User: An arginine on one helix of my target, a YCII-related domain-containing protein from Fundidesulfovibrio, is surrounded by side chains from my nanobody. How is this interface built?

Target: MQADQTYLMLFEPNRPDFLQTMTDEERSVMTAHGAHCRELAAQGRVVLLGVCTDGAYGVLVFRAQSPEESRAFFEADPAVRAGIVTPRLHPFQVAMP

Starting nanobody: QVQLQESGGGLVQPGGSLRLSCAASGSISSYIALGWYRQPPGKQREWVATILSDGSIKYADSVKGRFAISRDNAKNTVYLQMNDLKPEDTAVYYCNAFGFDIDSWGQGTQVTVSS

A model of the two together, with the target as the first chain:
């Protein structure tokens, strides 16, 4: 029986003050990133999506059927592909709602 | 999505001051970054100032010490106080609100600094 597993993805901007100093091109990429995450949410696969209010990280907790699928998702993310964030991906267990 | 409308632009002499306002159609407290950008004549739009939802503020070097960004969440308004204006500050000024997957821009207000 295959069961969905939960993963944590962190999106760390590649420079200090990124959210404060985004160029128009970077803003466009981040909008596409948001749309990518929204599509995953529409499939019912998002547990939590958020951003640190000081700009340190974006946070996505999501479900995937395998480690390979989880990696495919983050590799397809427009912000990751454009190289403006460094993703970190970890298996994850939600302890409380 | 929030809609943004700038006001307060105009013609001013060098050394003068202006205060720009950006009225939002809804709550601005949920956006992670609120900011001002400007487009000088014949140039690309450039960043001026940003305030994050935690209250931290950054300015472009060219305006640091002369401009001050602030916000009033109760009025859903962002402000840019511009002091000691110089001819190079001449531009259309745009307000921006950035959420996770939302990037809202105003229509712009013209600031002209001319002797």
């Amino acid at each position: 029986m295959q069961a969905d597993q939960t993963y944590l993805m962190l999106f760390e901007p590649n420079r200090p003050d990124f959210l404060q100093t985004m160029t128009d091109e970077e803003r466009s990429v981040m909008t596409a990133h948001g749309a990518h995450c929204r599509e995953l949410a529409a499939q019912g696969r998002v547990v939590l999506l958020g951003v640190c209010t000081d700009g340190a990280y974006g946070v996505l907790v999501f479900r995937a059927q395998s480690p390979e699928e989880s990696r495919a998702f983050f590799e397809a993310d427009p912000a990751v592909r454009a190289g403006i964030v460094t993703p970190r991906l970890h298996p994850f267990q939600v302890a409380m709602p | 999505q929030v809609q943004l409308q700038e006001s307060g632009g105009g013609l001013v002499q060098p050394g003068g001051s202006l205060r720009l306002s950006c009225a939002a159609s809804g709550s601005i407290s949920s956006y992670i970054a609120l900011g001002w950008y400007r487009q000088p004549p014949g140039k690309q739009r450039e960043w001026v100032a940003t305030i994050l939802s935690d209250g931290s503020i950054k300015y472009a070097d060219s305006v640091k010490g002369r401009f001050a960004i602030s916000r009033d969440n109760a009025k859903n308004t962002v402000y840019l106080q511009m002091n000691d204006l110089k001819p190079e500050d001449t531009a259309v000024y745009y307000c921006n609100a950035f959420g996770f997957d939302i990037d809202s821009w105003g229509q712009g207000t013209q600031v002209t600094v001319s002797s």

Expert: All structures and outcomes here are computed predictions, untested by experiment. That arginine is Arg27. It forms a salt bridge with the binder's Asp103, hydrogen bonds to its Tyr37 and Asn96, and lies against its Trp105. The target's Gln20 is another hub, meeting binder residues Trp47, Thr50, Leu52 and Lys58. The starting nanobody is the parent sequence until a mutant outranks it.

User: What happens with Lys58His in the binder's CDR2 and Phe98His in its CDR3?

Expert: This mutant ranks worse. Lys58 pairs with the target's Asp17, and Phe98 rests on the target's Met22 and Met30. Histidine is mostly uncharged yet polar, so it probably suits neither role. The mutant cannot be placed reliably on the target, and neither substitution can be singled out.

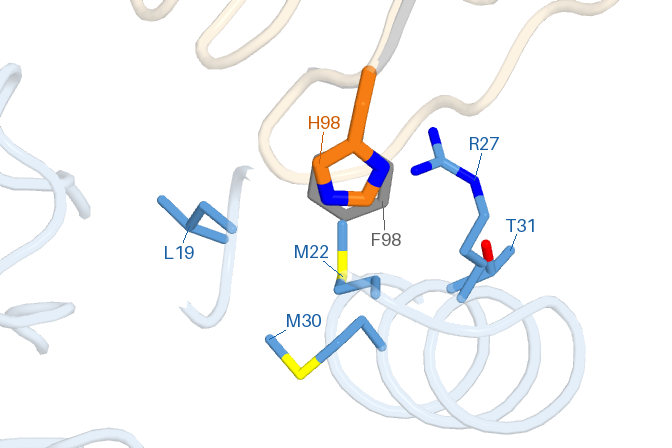
Phe98His is laid onto the parent's pose, with the old side chain gray, the new one orange, and target residues including Met22 and Met30 blue. Here and below, any dashes link polar atoms that lie close in one sampled model; some don't hold up in repeat predictions, and the text doesn't count them.

User: And Ser56Tyr, in CDR2?

Expert: It is predicted to bind worse. Serine only grazes the target's Gln20. A bulky ring may be hard to accommodate in this loop, but without a dependable pose, the contacts offer no explanation.

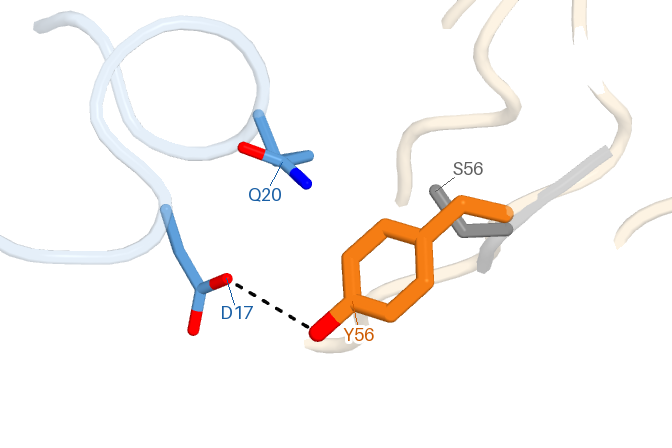
Ser56Tyr is shown with the target's Asp17 and Gln20.

User: What about Ile57Ala, next door?

Expert: The ranking is essentially unchanged, and the parent sequence stays. Isoleucine brushes the target's Gln20, while alanine makes no lasting contact, so this side chain seems to contribute little to the interface.

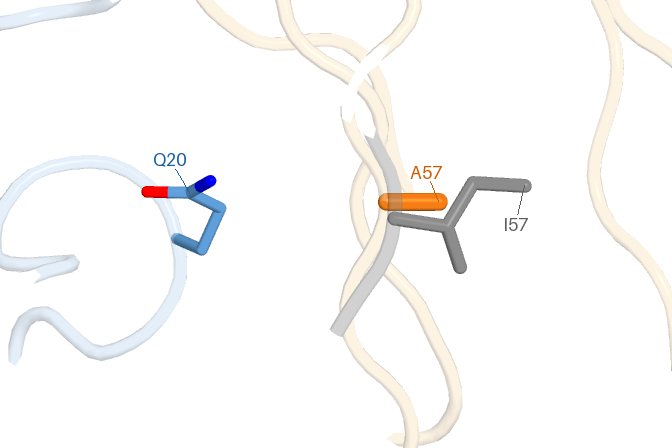
Ile57Ala appears beside the target's Gln20.

User: How do Leu52His and Lys58Asp fare together in CDR2?

Expert: The pair is computed to be unfavorable. Both original residues lie against the target's Gln20, and the mutant has no trustworthy pose. Aspartate would put a negative charge near the target's Asp17, plausibly turning attraction into repulsion, though the histidine could also be costly.

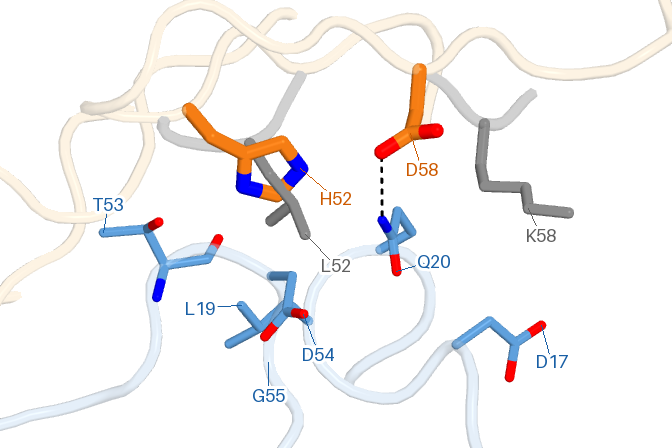
Leu52His and Lys58Asp are drawn with target residues including Asp17, Gln20 and Thr53.

User: What do Ile32Met and Ala33Tyr do in CDR1?

Expert: They make the mutant inferior by the score. Ile32 nestles against the target's Leu19 and Val51, while Ala33 just reaches Leu19. A longer chain beside a large ring might crowd this nonpolar patch, but the new contacts are uncertain.

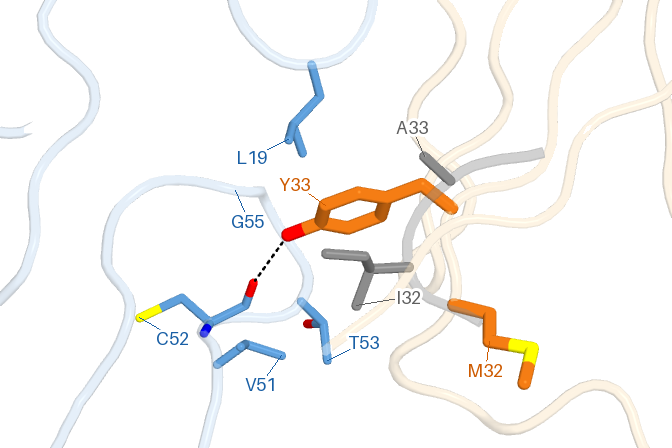
Ile32Met and Ala33Tyr appear with the target's Leu19, Val51 and Thr53.

User: And Lys58Thr alone?

Expert: It ranks worse. Threonine is short and neutral, so it cannot reproduce lysine's salt bridge to the target's Asp17. No reliable pose emerges, but losing that charge pair is an explanation that also fits the histidine and aspartate mutants.

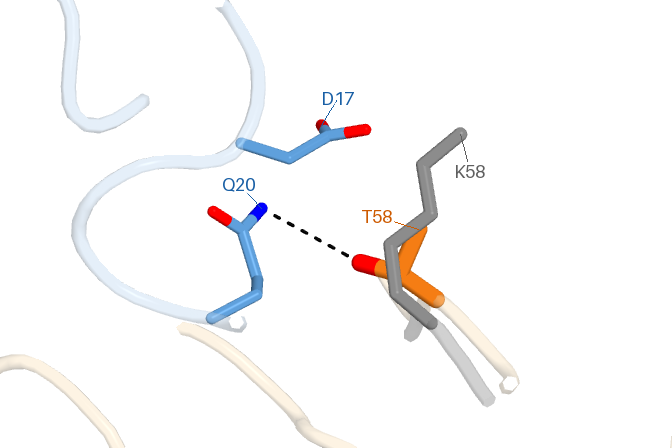
Lys58Thr is shown with the target's Asp17 and Gln20.

User: What comes of Phe100Asn, in CDR3?

Expert: Binding is predicted to be worse. The phenyl ring leans on Leu49 in a target strand. The mutant's placement is unresolved, but a small polar amide would presumably cover that greasy surface poorly.

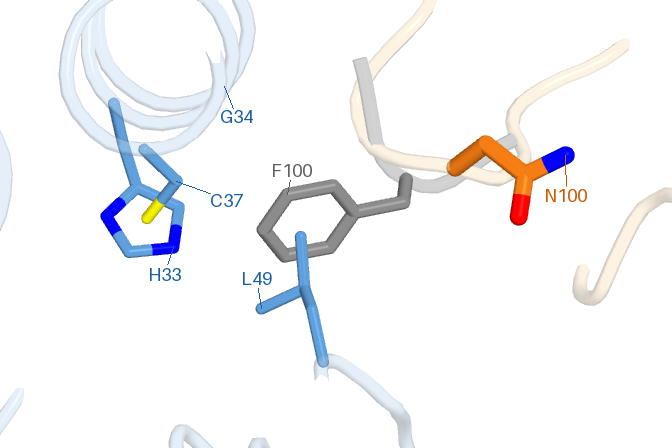
Phe100Asn is drawn with the target's His33, Gly34, Cys37 and Leu49.

User: How about Ser53Asp in CDR2 with Phe100Met?

Expert: By the score, this combination is inferior. The binder's Ser53 hardly meets the target's Thr53, and neither new residue can be located with confidence. Methionine remains nonpolar but offers the target's Leu49 no flat ring; either that or the added charge could be responsible.

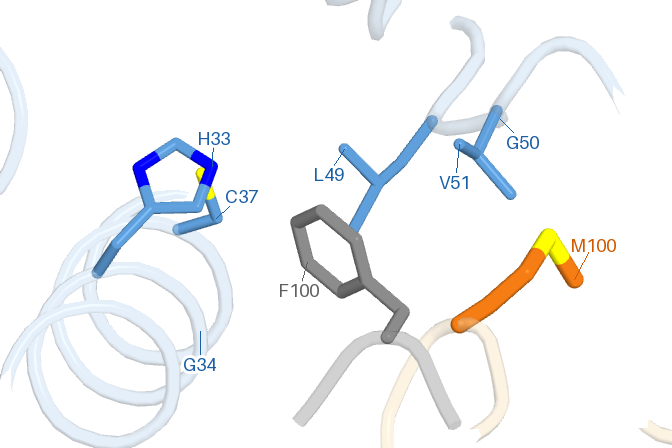
Phe100Met appears with target residues including Leu49, Gly50 and Val51.

User: And Asn96Leu with Phe100Leu, both in CDR3?

Expert: These are computed to be unfavorable together. Leucine cannot replace Asn96's hydrogen bond to the target's Arg27, and it presents less surface than phenylalanine to the target's Leu49. Either loss may matter, though there is no firm pose to check.

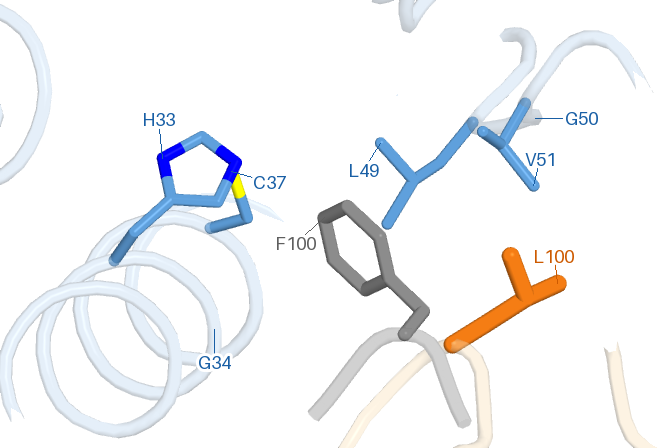
Phe100Leu is shown near the target's Gly34, Leu49 and Val51.

User: What about Ala33Pro with Ser53Tyr?

Expert: The mutant ranks worse. The original side chains only skim the target's Leu19 and Thr53, respectively, and the new arrangement is uncertain, so contacts explain little. Proline might distort CDR1, or tyrosine might crowd CDR2.

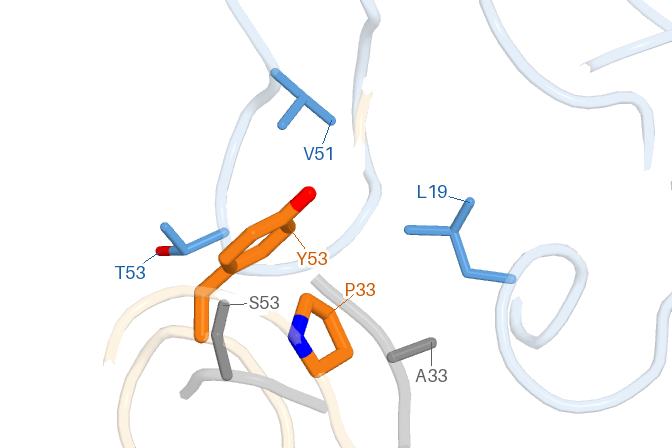
Ala33Pro and Ser53Tyr are drawn with the target's Leu19, Val51 and Thr53.

User: What happens with Phe100Trp and Asp101Gly in CDR3?

Expert: This mutant is predicted to bind far better and becomes the parent sequence. Where phenylalanine meets the target's Leu49, tryptophan spreads across Leu49, Gly50 and Val51 in the strand and Arg38 in the helix, adding a backbone hydrogen bond with Arg38. Asp101 presses on the target's Gly34, whereas glycine lightly touches Thr31, Gly34, Ala35 and Arg38 along that helix. Removing a side chain may let the larger ring settle in, but the effects cannot be separated.

Elsewhere, the binder's Tyr37 gains a hydrogen bond to the target's Gln20 backbone, and the target's Thr53 gains packing from binder Leu52 and a hydrogen bond from binder Asp54. The binder's Ile32 eases off the target's Val51, and its Trp47 loses both the bond to Gln20 and packing against the target's Thr21.

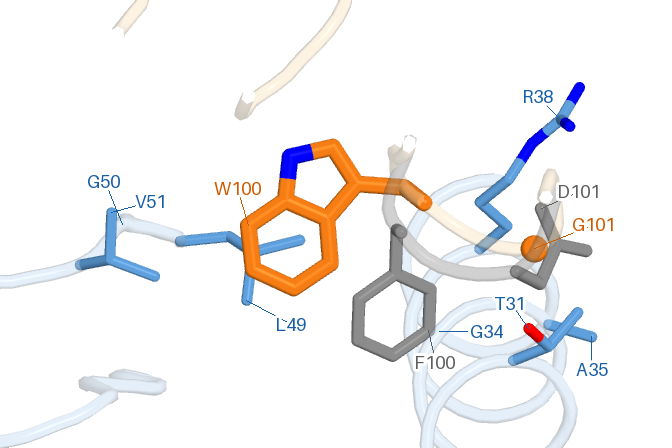
Phe100Trp and Asp101Gly are shown with the target's Gly34, Arg38, Leu49 and Val51, with the old binder laid onto the new pose.

User: From that parent sequence, what does Ala33Met do?

Expert: It is superior by the score and is carried forward too. Alanine scarcely reaches the target's Leu19, whereas methionine lies against both Leu19 and Gln20. Its flexible chain probably fills space that rigid tyrosine or proline may not suit, although those come with other substitutions. The binder's Trp47 also gains packing against the target's Asp17, while its Phe98 loses packing against Leu19.

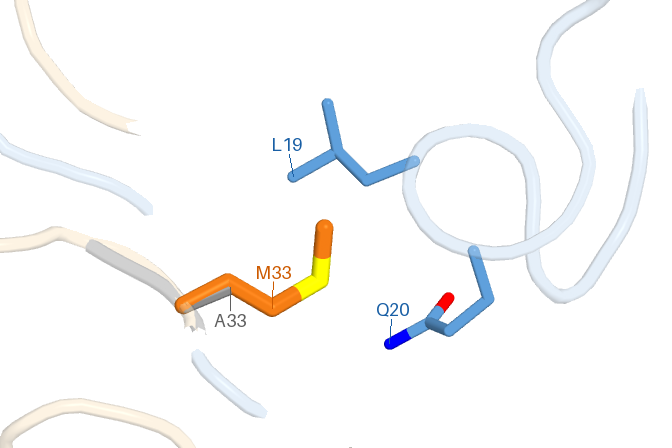
Ala33Met appears with the target's Leu19 and Gln20.

User: And Asp103Arg, in CDR3?

Expert: That ranks far worse. Aspartate forms a salt bridge with the target's Arg27, and the substitution would bring two positive charges together. Repulsion is a likely cause, though the mutant has no credible pose to confirm it.

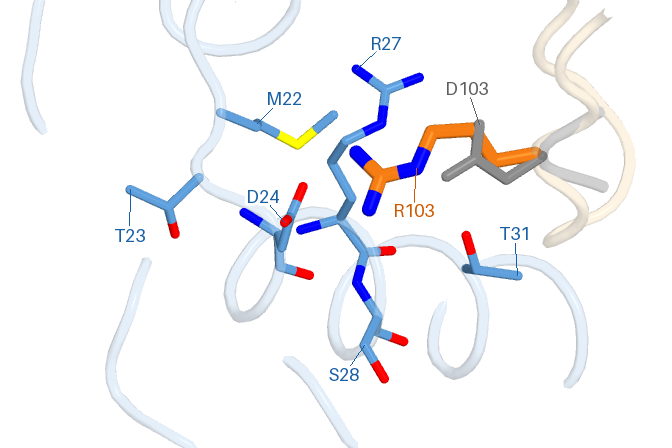
Asp103Arg is laid onto the parent's pose near the target's Asp24, Arg27 and Thr31.

User: How does Gly101Ser fare?

Expert: It is computed to be highly unfavorable. Glycine sits lightly against the target helix around Gly34 and Ala35, and serine's placement is unresolved. Even a small side chain may obstruct that approach, or the loop may need glycine's backbone freedom. Either reading also fits the lower rank of the designs with aspartate here.

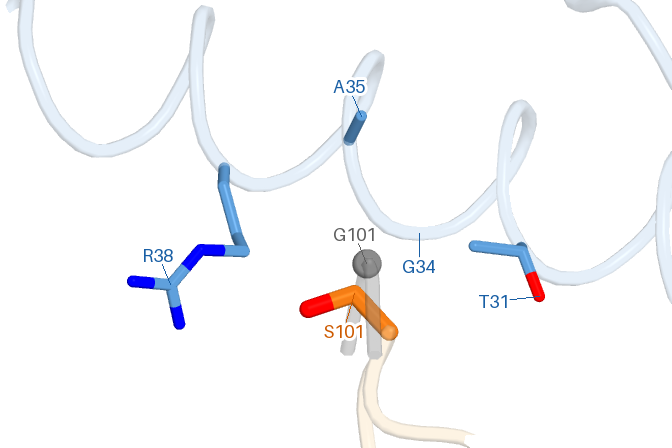
Gly101Ser is drawn with the target's Thr31, Gly34, Ala35 and Arg38.

User: What about Ile102Asp, also in CDR3?

Expert: It ranks about level with the parent sequence and is not kept. Isoleucine grazes the target's Thr31 and Arg38, while aspartate forms a salt bridge with Arg38. The cost of drawing those charges away from water may cancel their attraction.

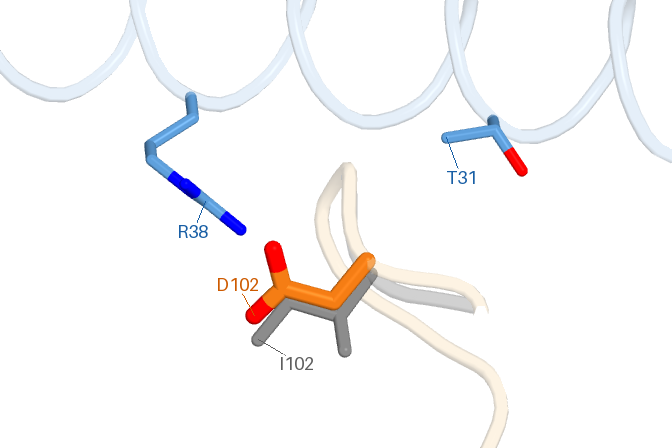
Ile102Asp appears beside the target's Thr31 and Arg38.

User: And Ile32Val in CDR1 with Ser56Gly in CDR2?

Expert: Predicted binding is far worse. Valine brushes the target's Leu19 and Val51, much as isoleucine brushes Val51. Glycine gives up serine's faint contact with the target's Thr53, and the binder's Trp47 regains packing against the target's Thr21. Such small shifts do not explain the drop; glycine might loosen CDR2.

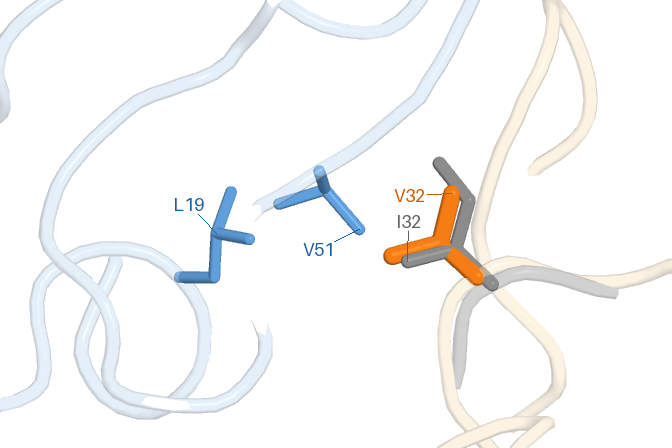
Ile32Val is shown with the target's Leu19 and Val51.

User: What if Ile32Val comes with Ile102Asp?

Expert: There is no appreciable change in rank, so the parent sequence stands. Valine now sits against the target's Val51, while aspartate merely grazes the target's Thr31, without its salt bridge. The binder's Asp54 loses its hydrogen bond to the target's Thr53, and Trp100 loses packing against the target's Gly50 and Val51. Since valine is tolerated here, Ser56Gly is the likelier source of the previous drop, though it is never tested alone.

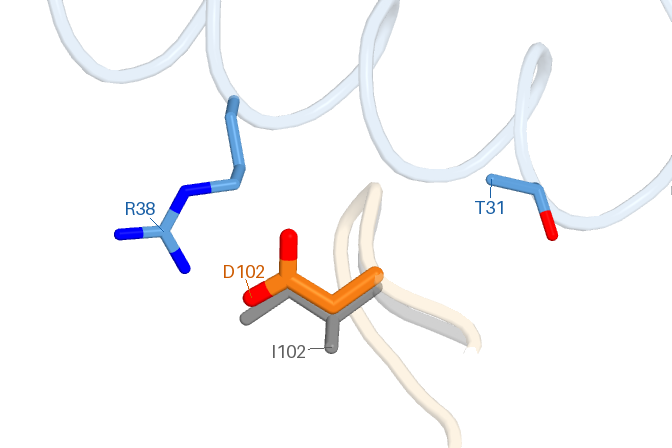
Ile102Asp is drawn with target residues Thr31 and Arg38.

User: Which design ranks best overall?

Expert: The one carrying Ala33Met, Phe100Trp and Asp101Gly ranks far better than the start, and its interface is predicted with moderate confidence.

Its sequence is: QVQLQESGGGLVQPGGSLRLSCAASGSISSYIMLGWYRQPPGKQREWVATILSDGSIKYADSVKGRFAISRDNAKNTVYLQMNDLKPEDTAVYYCNAFGWGIDSWGQGTQVTVSS

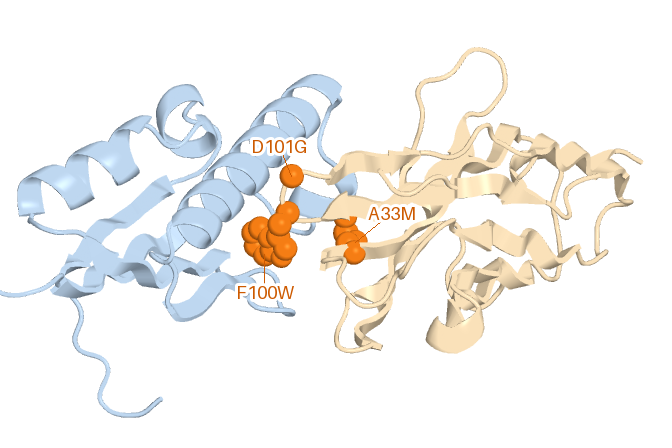
The whole complex shows the target in pale blue and the binder in pale orange, with Ala33Met, Phe100Trp and Asp101Gly marked by orange spheres.

User: So what does this target want from a binder?

Expert: The predictions favor a large aromatic at binder position 100, spanning the target's Arg38 and its strand from Leu49 to Val51, with glycine beside it at 101. They favor a flexible nonpolar chain at 33 against the target's Leu19 and Gln20. Complementary charges also appear important: an acid at 103 for the target's Arg27, and lysine at 58 for its Asp17.

The best design retains Phe98 over the target's methionines, Asn96 and Trp105 at Arg27, and Leu52 and Asp54 at the target's Thr53. Its framework also supplies Tyr37 and Trp47 at Gln20 and Arg45 at the target's Asp24, though none of these is tested alone.

The predictions argue against removing the charge at binder position 58, reversing it at 103, shrinking 100, adding a side chain at 101, and probably replacing Ser56. Positions 57 and 102 tolerate the substitutions tried, but even a new salt bridge from 102 brings no computed gain.